The target was a DUF721 domain-containing protein from Burkholderiales, possibly just one domain of it.

Target sequence: MSPARSLSRTYSLEQAAGEAPALAALMDRARRSRHLLEQVLHRIPPGLRPQVQAGPLDDTQWCLLVSNPSAATKLRHLTPLLLQDLSQLDAQVTGIRIKIQSGGR

Starting nanobody, numbered sequentially along the chain: QVQLQESGGGLVQAGGSLRLSCAASGNTSRITYMGWYRQAPGKEREFVAGIEGDGTLYADSVKGRFTISRDNAKNTVYLQMNSLKPEDTAVYYCAALEDDYSKVYWGQGTQVTVSS

Co-folded model of the target and the binder:
Amino acid sequence: MSPARSLSRTYSLEQAAGEAPALAALMDRARRSRHLLEQVLHRIPPGLRPQVQAGPLDDTQWCLLVSNPSAATKLRHLTPLLLQDLSQLDAQVTGIRIKIQSGGR
Amino acid sequence: QVQLQESGGGLVQAGGSLRLSCAASGNTSRITYMGWYRQAPGKEREFVAGIEGDGTLYADSVKGRFTISRDNAKNTVYLQMNSLKPEDTAVYYCAALEDDYSKVYWGQGTQVTVSS
């Protein structure tokens, strides 16, 4: 059975190598999302900041994660300011989605 | 698309009142949030008041003095500004968001000047 396992492992290594560019792109987008949040953090009141996390970023849509519905409402009122700042920074973001993330569970 | 037009700005003495209006026109069917923002010379634009559905939110600096309201039939939001102070001097901007937060629209602004 060893040769069949060896071929299976070789195939798996080839699959892992094929996925490396996708993982790198995902990590790059995650870094960019966190960087964007840092750049606009001053718009977010200190009491709200712990409830907001950077979420997925695709080409022009940026997701921000909040811990509860009250935080989502407060962040929504700030969204026009966030988008204006991002436009002035040439961040290419044209929309923000706010999703409530269940804490811990 | 959606166009926003502010009106009602002007010069007023401290302690006075003004009422701002923001009329939305165009394809407004997806607009669910409207709000007021202001920018004083040399400062960043800041949130003043917002309304979505039955919910309102105010910046701490204007609570008790400013009231936001909306006339859905006219697609118009209002900002009643009472007990005005010199620090309220700014260009006031209206903004609107679509229902999924995917698009923001801004008005061109209206000047409010409060003299001491």

All structures and binding effects here are model predictions, and experiments might show otherwise.

The first mutant had aspartate in place of Glu52 in CDR2 and tyrosine in place of Asp99 in CDR3. Glu52 had lain against the target's Arg76 in a salt bridge, while Asp99 only grazed that arginine. The pair was predicted to bind more weakly than its parent, the starting design. Asp52 kept the bridge without the packing, and Tyr99 found no lasting partner. The binder's Ser102 gained a hold on target Ile96, but its Tyr101 let go of Arg76, so looser enclosure of the arginine may have been the cost.

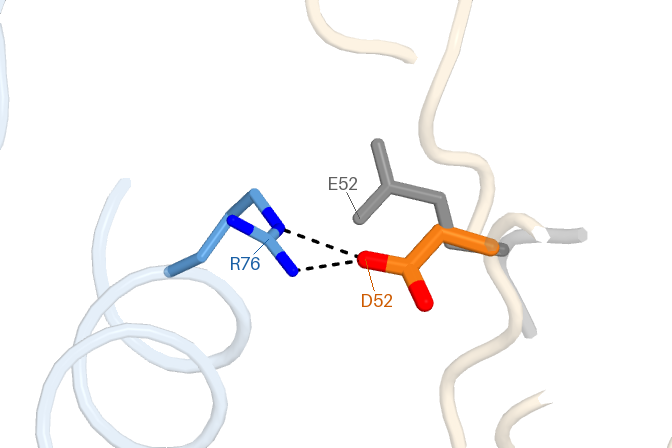
Aspartate (orange) in place of Glu52 (gray) near target Arg76 (blue), with new, old and target side chains colored this way in all close-ups. The close-ups each come from a single predicted structure, whose polar contacts are dashed; the description keeps to bonds found in a majority of the models.

Phenylalanine in place of Gly50 and lysine in place of Ile51 changed two CDR2 residues that had only brushed the target's His77. Predicted binding was far worse, and the complex could not be modelled reliably. A ring where there had been no side chain might crowd the interface, and lysine might disturb the nanobody's core.

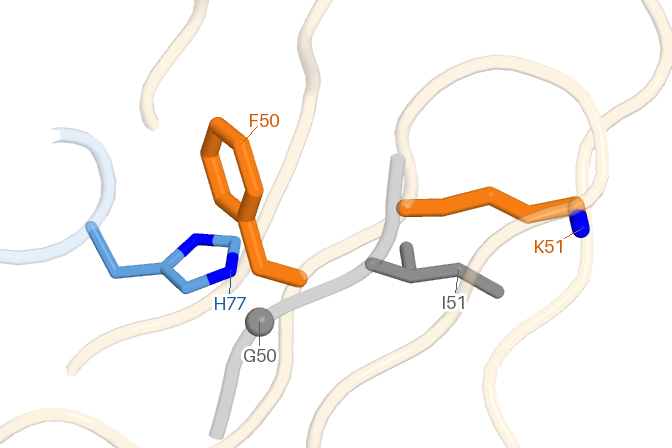
Phenylalanine in place of Gly50 and lysine in place of Ile51, near target His77.

Another CDR2 mutant carried alanine in place of both Glu52, the partner of target Arg76, and Leu57, which rested on target Lys74 and His77. It was predicted to bind much more weakly. No dependable binding position emerged, probably because a charge pair and neighboring packing were removed together.

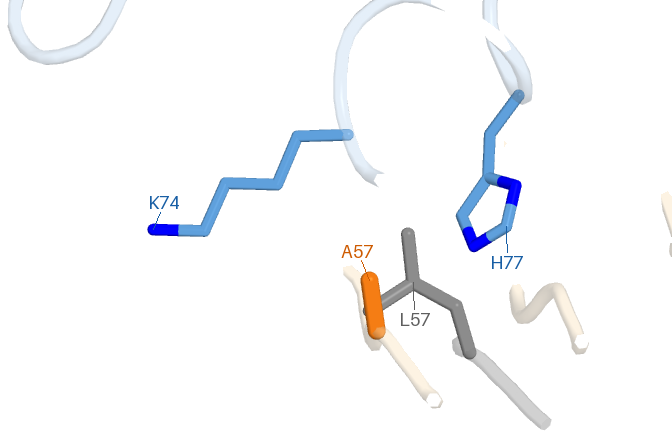
Alanine in place of Leu57, beside target Lys74 and His77.

Isoleucine in place of Leu97 altered a CDR3 side chain that sat against the target's helical Thr79 and Pro80. The mutation was computed to be unfavorable. Ile97 kept Pro80 but traded Thr79 for Arg76, suggesting that branching closer to the backbone fitted less well in this version of the loop.

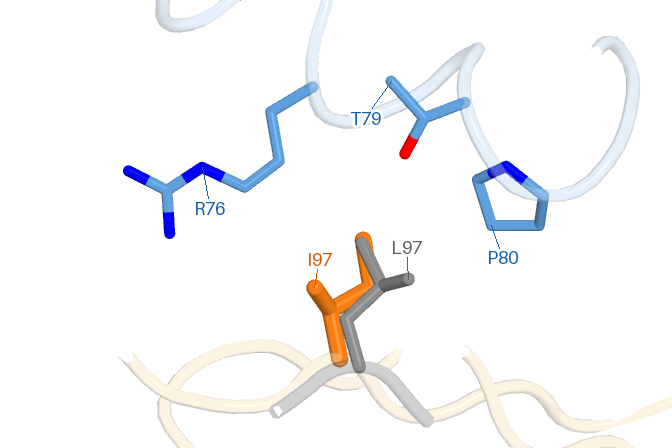
Isoleucine in place of Leu97, with target Arg76, Thr79 and Pro80.

Arginine in place of Tyr33 in CDR1 came with leucine in place of Glu98 in CDR3. The tyrosine had leaned on target His77, and the glutamate had hardly reached target Arg76. Predicted binding was about the same, so the parent stayed. Arg33 packed against Arg76 despite their like charges, and Leu98 made no stable contact. The binder also lost the Glu52 salt bridge, Ala95's contact with target Pro80 and Leu97's with target Thr79. The contacts did not explain why this cost so little.

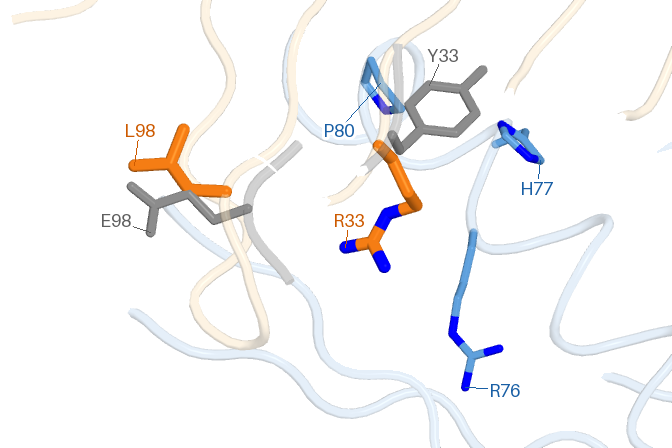
Arginine in place of Tyr33 and leucine in place of Glu98, near target Arg76, His77 and Pro80.

Tryptophan in place of Thr32 removed a CDR1 hydrogen bond to the target's Arg76. This single mutation was computed to be strongly unfavorable, and left the binder's placement uncertain. The bulky indole probably could not fit where a small polar side chain had been.

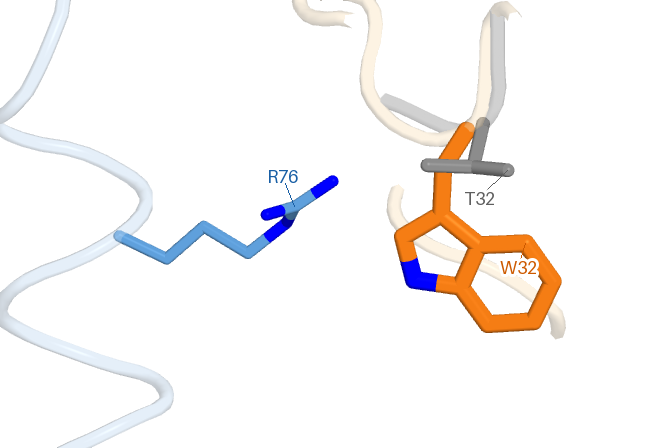
Tryptophan in place of Thr32 near target Arg76, overlaid on the parent's pose.

One mutant combined leucine in place of Tyr33, leucine in place of Gly50 and phenylalanine in place of Asp99. Tyr33 had packed against target His77, while Gly50 and Asp99 had skimmed target His77 and Arg76, respectively. It was predicted to bind far worse. There was no trustworthy complex to inspect, though filling the space at position 50 was again a suspect.

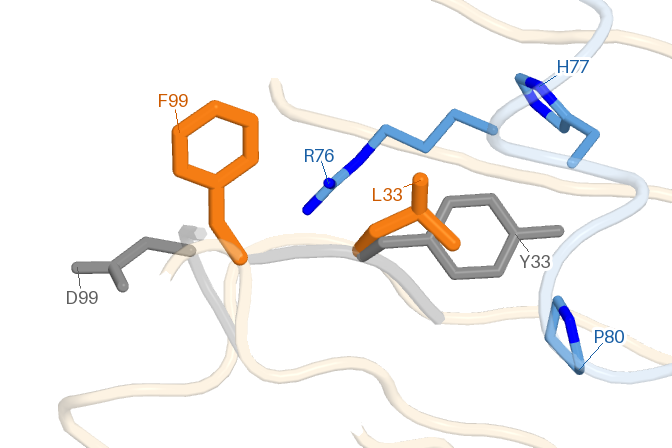
Leucine in place of Tyr33 and phenylalanine in place of Asp99, overlaid on the parent's pose near target Arg76, His77 and Pro80.

Arginine in place of Ser102 lengthened a CDR3 residue that had lightly touched the target's Gln61, Thr94, Gly95 and Ile96. Computed binding was essentially unchanged, and the mutation was not kept. Arg102 lay along the target strand at Gly95 and Ile96 but brought its charge near Arg76, so repulsion may have offset the added packing.

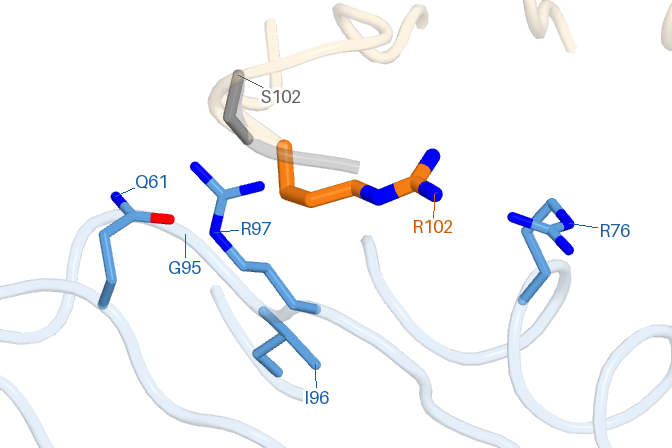
Arginine in place of Ser102, with target Gln61, Arg76, Gly95, Ile96 and Arg97.

Asparagine in place of Met34, tyrosine in place of Asp100 and glycine in place of Ser102 were introduced together. Met34, in CDR1, had no regular target contact, and the two CDR3 residues had only glancing ones around the strand holding target Ile96. This mutant was predicted to bind more tightly and became the parent. Asn34 stayed off the target, while Tyr100 brushed target Arg97 and Gly102 stayed loosely beside the strand. The binder's Tyr101 left Arg76 and now met target Gln61 and Arg97. Glycine's flexibility may have let the loop settle differently, but no single mutation could be credited.

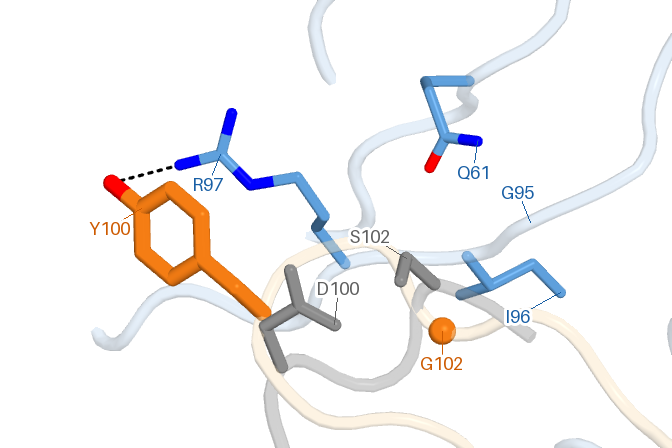
Tyrosine in place of Asp100 and glycine in place of Ser102, near target Gln61, Gly95, Ile96 and Arg97.

The next mutant had glutamine in place of Thr32, valine in place of Tyr101 and proline in place of Gly102. Thr32 had hydrogen-bonded to target Arg76, and Gly102 had lain loosely by the strand. Tyr101 had packed on target Gln61 and Arg97, with its backbone bonded to Gln61. The combination was computed to be highly unfavorable. Gln32 and Val101 both lost steady contact, and Pro102's packing on target Ile96 apparently could not compensate.

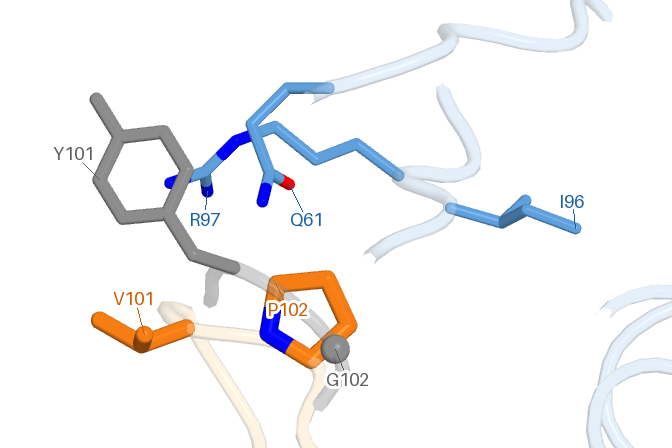
Valine in place of Tyr101 and proline in place of Gly102, with target Gln61, Ile96 and Arg97.

Leucine in place of Ile51 accompanied glutamine in place of Tyr101 and isoleucine in place of Gly102. Of the old residues, only Tyr101 had engaged the target firmly, at Gln61 and Arg97. The mutant was predicted to bind worse. All the new side chains made only faint contact, which pointed to the missing aromatic ring as a likely cause.

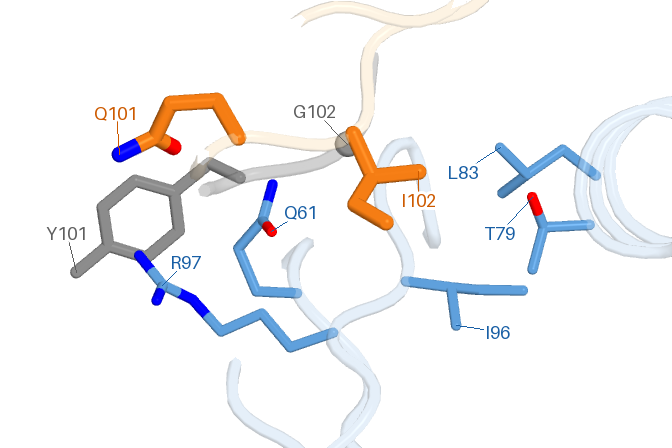
Glutamine in place of Tyr101 and isoleucine in place of Gly102, near target Gln61, Leu83, Ile96 and Arg97.

Isoleucine in place of Leu97 was tried again, now in the parent carrying Asn34, Tyr100 and Gly102, where the leucine touched target Arg76, Thr79 and Pro80. Here it was computed to be favorable, and it was carried forward. Ile97 packed only on Pro80 and the binder's Tyr101 slipped off target Arg97, but Gly102 formed a backbone-to-backbone hydrogen bond with target Ile96. Isoleucine may have helped this altered loop align with the strand. The same mutation thus had opposite predicted effects in two backgrounds.

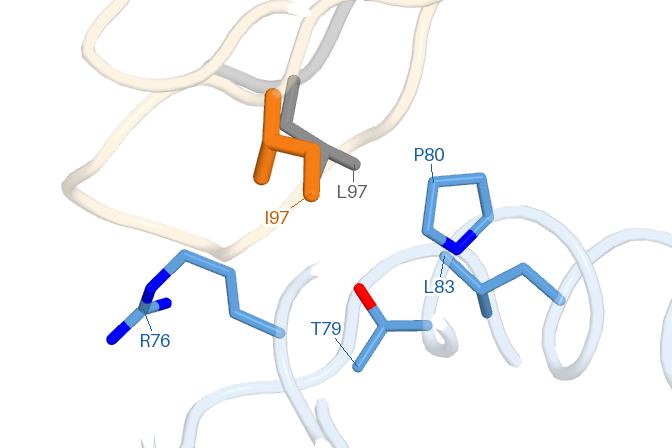
Isoleucine in place of Leu97, among target Arg76, Thr79, Pro80 and Leu83.

Serine in place of Tyr33 was combined with arginine in place of both Ile97 and Gly102. Tyr33 had covered target Arg76 and His77, Ile97 had sat on target Pro80, and Gly102 had bonded to the backbone of target Ile96. Much weaker binding was predicted, with no credible docking arrangement. Arginine at binder position 97 seemed the likeliest problem, since it put a long, charged side chain on a nonpolar patch near Arg76.

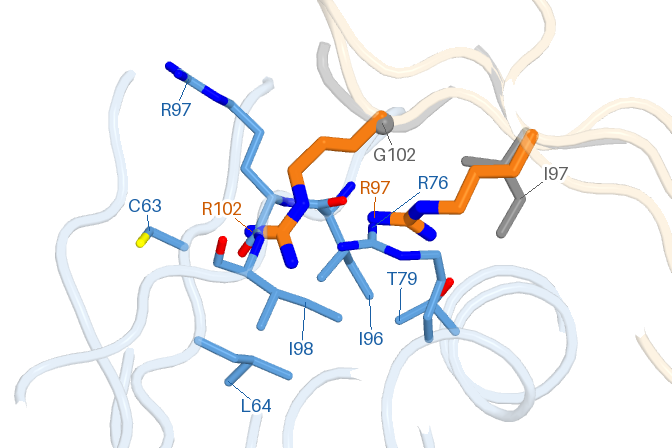
Arginine in place of Ile97 and Gly102, overlaid on the parent's pose near target Arg76, Thr79, Ile96 and Arg97.

A CDR3 mutant had aspartate in place of Tyr100, glutamine in place of Tyr101 and threonine in place of Val104. Tyr100's backbone had bonded to target Arg97, Tyr101 had rested on target Gln61, and Val104 on target Pro80 and Leu83. It was predicted to bind far more weakly. The nanobody adopted a different pose, with the new residues just grazing target Pro69, Ser70, Thr73 and His77. Making the loop so polar probably removed packing that had held it in position.

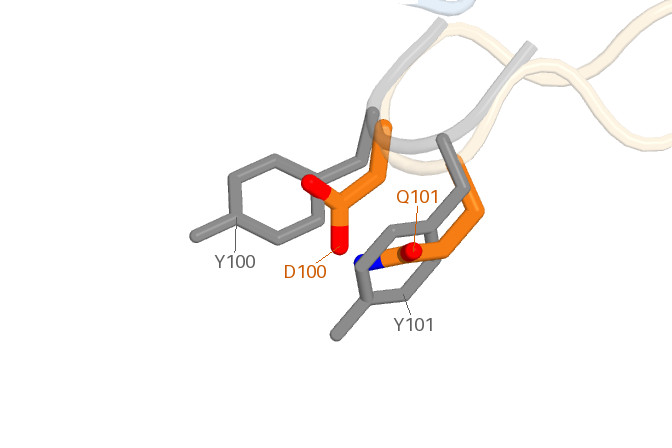
Aspartate in place of Tyr100 and glutamine in place of Tyr101, with the parent laid onto the mutant's pose and no target residue close enough to draw.

Isoleucine in place of Tyr100 and histidine in place of Tyr101 again changed the residues meeting target Arg97 and Gln61. The mutant was predicted to bind about as well as the parent, which was retained. Both contacts survived, plausibly because position 100 bonded through its backbone and histidine still offered Gln61 a flat ring.

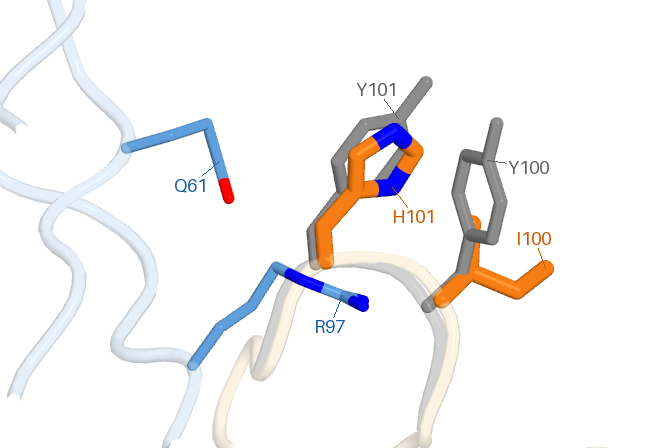
Isoleucine in place of Tyr100 and histidine in place of Tyr101, beside target Gln61 and Arg97.

Serine in place of Tyr33 was then paired with glutamine in place of Leu57. In this parent, both old residues packed against target His77, and the tyrosine against Arg76 as well. The mutant was predicted to bind better, and both mutations passed into the new parent. Ser33 largely withdrew from the target, whereas Gln57 packed on Lys74 and His77 and hydrogen-bonded to the histidine. An amide probably suited this polar part of the helix, although neither mutation was tested alone.

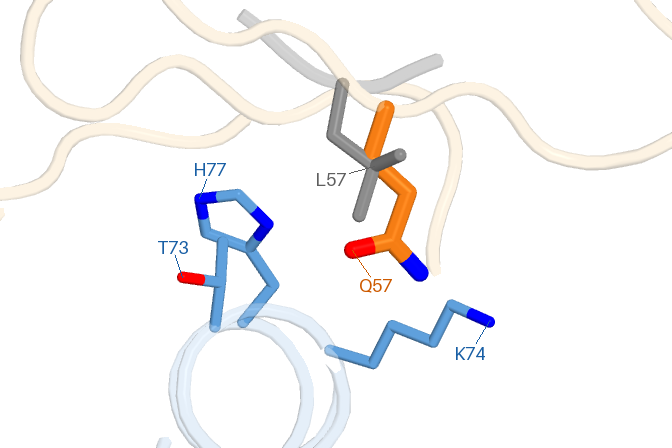
Glutamine in place of Leu57, with target Thr73, Lys74 and His77.

Threonine in place of Ser33 added a methyl group to a residue in only marginal contact with target Arg76 and His77. It was computed to be roughly neutral, and serine remained. Thr33 did pack against Arg76, suggesting that contact from this position mattered little.

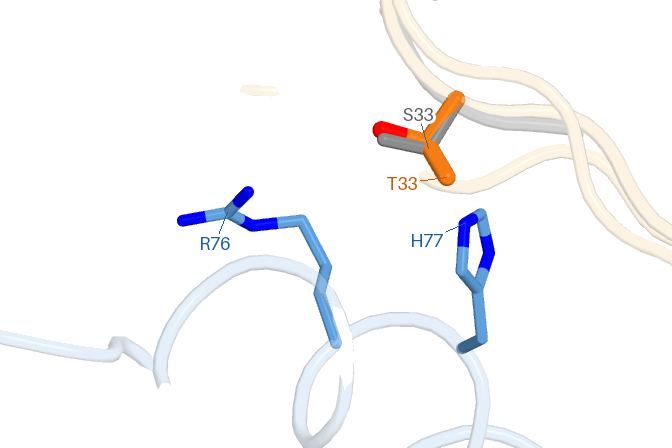
Threonine in place of Ser33, near target Arg76 and His77.

Glutamate in place of Gly50, aspartate in place of Glu52 and glutamate in place of Tyr101 made a more acidic binder. Gly50 had sat just by target His77, and Tyr101 on target Gln61. Glu52 had packed on target Thr73 and Arg76, with a hydrogen bond to the first and a salt bridge to the second. The mutant was predicted to bind much worse, and no convincing complex was obtained. Crowding at position 50, shorter reach at 52 and loss of the ring at 101 could each have contributed.

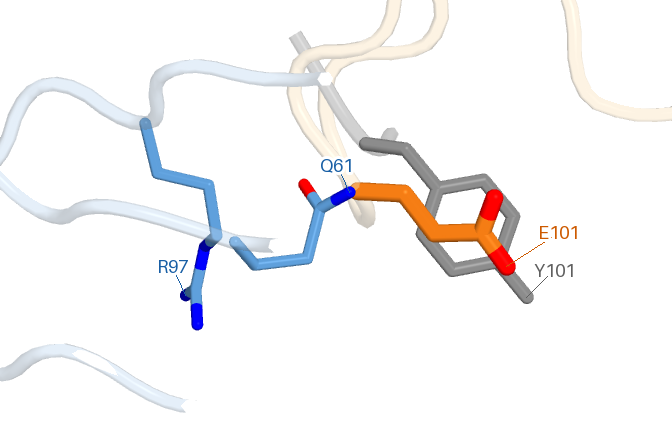
Glutamate in place of Tyr101, near target Gln61 and Arg97.

Tryptophan in place of Tyr101 and glutamate in place of Gly102 changed the residues that packed on target Gln61 and bonded to the backbone of target Ile96. The pair was computed to be unfavorable. Trp101 stayed on Gln61, and Glu102 packed on Ile96 and Arg76, forming a salt bridge with the arginine. The backbone hydrogen bond was gone, however, and may have been worth more than the new contacts.

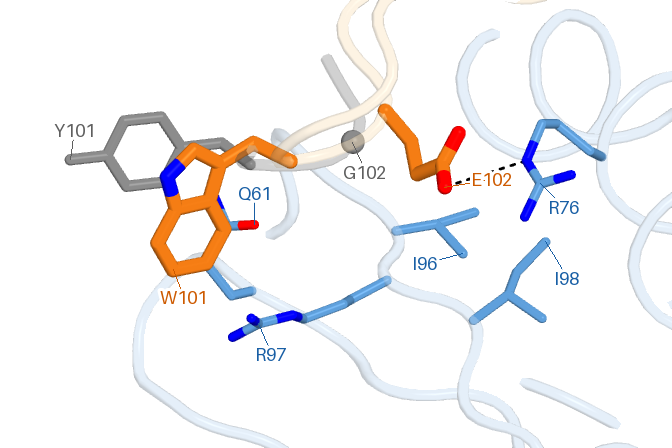
Tryptophan in place of Tyr101 and glutamate in place of Gly102, with target Gln61, Arg76, Ile96 and Arg97.

The best design overall carried Ser33, Asn34, Gln57, Ile97, Tyr100 and Gly102. It was predicted to bind far better than the starting nanobody, with a confidently modelled interface.

Its sequence: QVQLQESGGGLVQAGGSLRLSCAASGNTSRITSNGWYRQAPGKEREFVAGIEGDGTQYADSVKGRFTISRDNAKNTVYLQMNSLKPEDTAVYYCAAIEDYYGKVYWGQGTQVTVSS

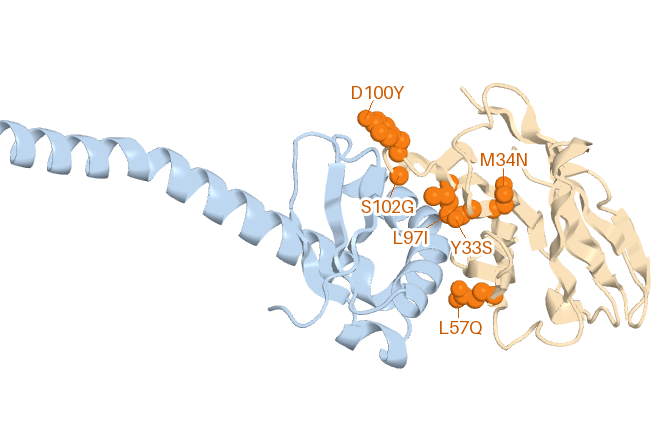
The whole final complex, with the target pale blue, the binder pale orange and the side chains that differ from the start as orange spheres.

The predictions favored a binder that covered the target's Pro80, Leu81 and Leu83 with nonpolar side chains, here Ala95, Ile97 and Val104 from CDR3 and Tyr37 and Trp106 from the framework. Other framework residues, never varied, extended the interface: Phe47 lay on target His77, Glu44 paired with target Arg43, and Arg45 met target Arg43, Leu81 and Gln84. The polar stretch from target Thr73 to His77 appeared to want long polar partners, with glutamate at binder position 52 for Arg76 and glutamine at 57 for Lys74 and His77.

Along the target's strands, the models favored a modest ring at binder position 101, tyrosine or histidine, against Gln61, and glycine at 102 with its backbone bonded to Ile96. Isoleucine at binder position 97 was favored only once Asn34, Tyr100 and Gly102 were present, while positions 33 and 100 were more permissive.

The predictions argued against bulk at binder position 32. Less directly, because the mutations came in groups, they also argued against any side chain at 50, a shorter one at 52, a positive charge at 97 and a broadly polar CDR3. Extra contacts with the target's Arg76 did not reliably improve predicted binding.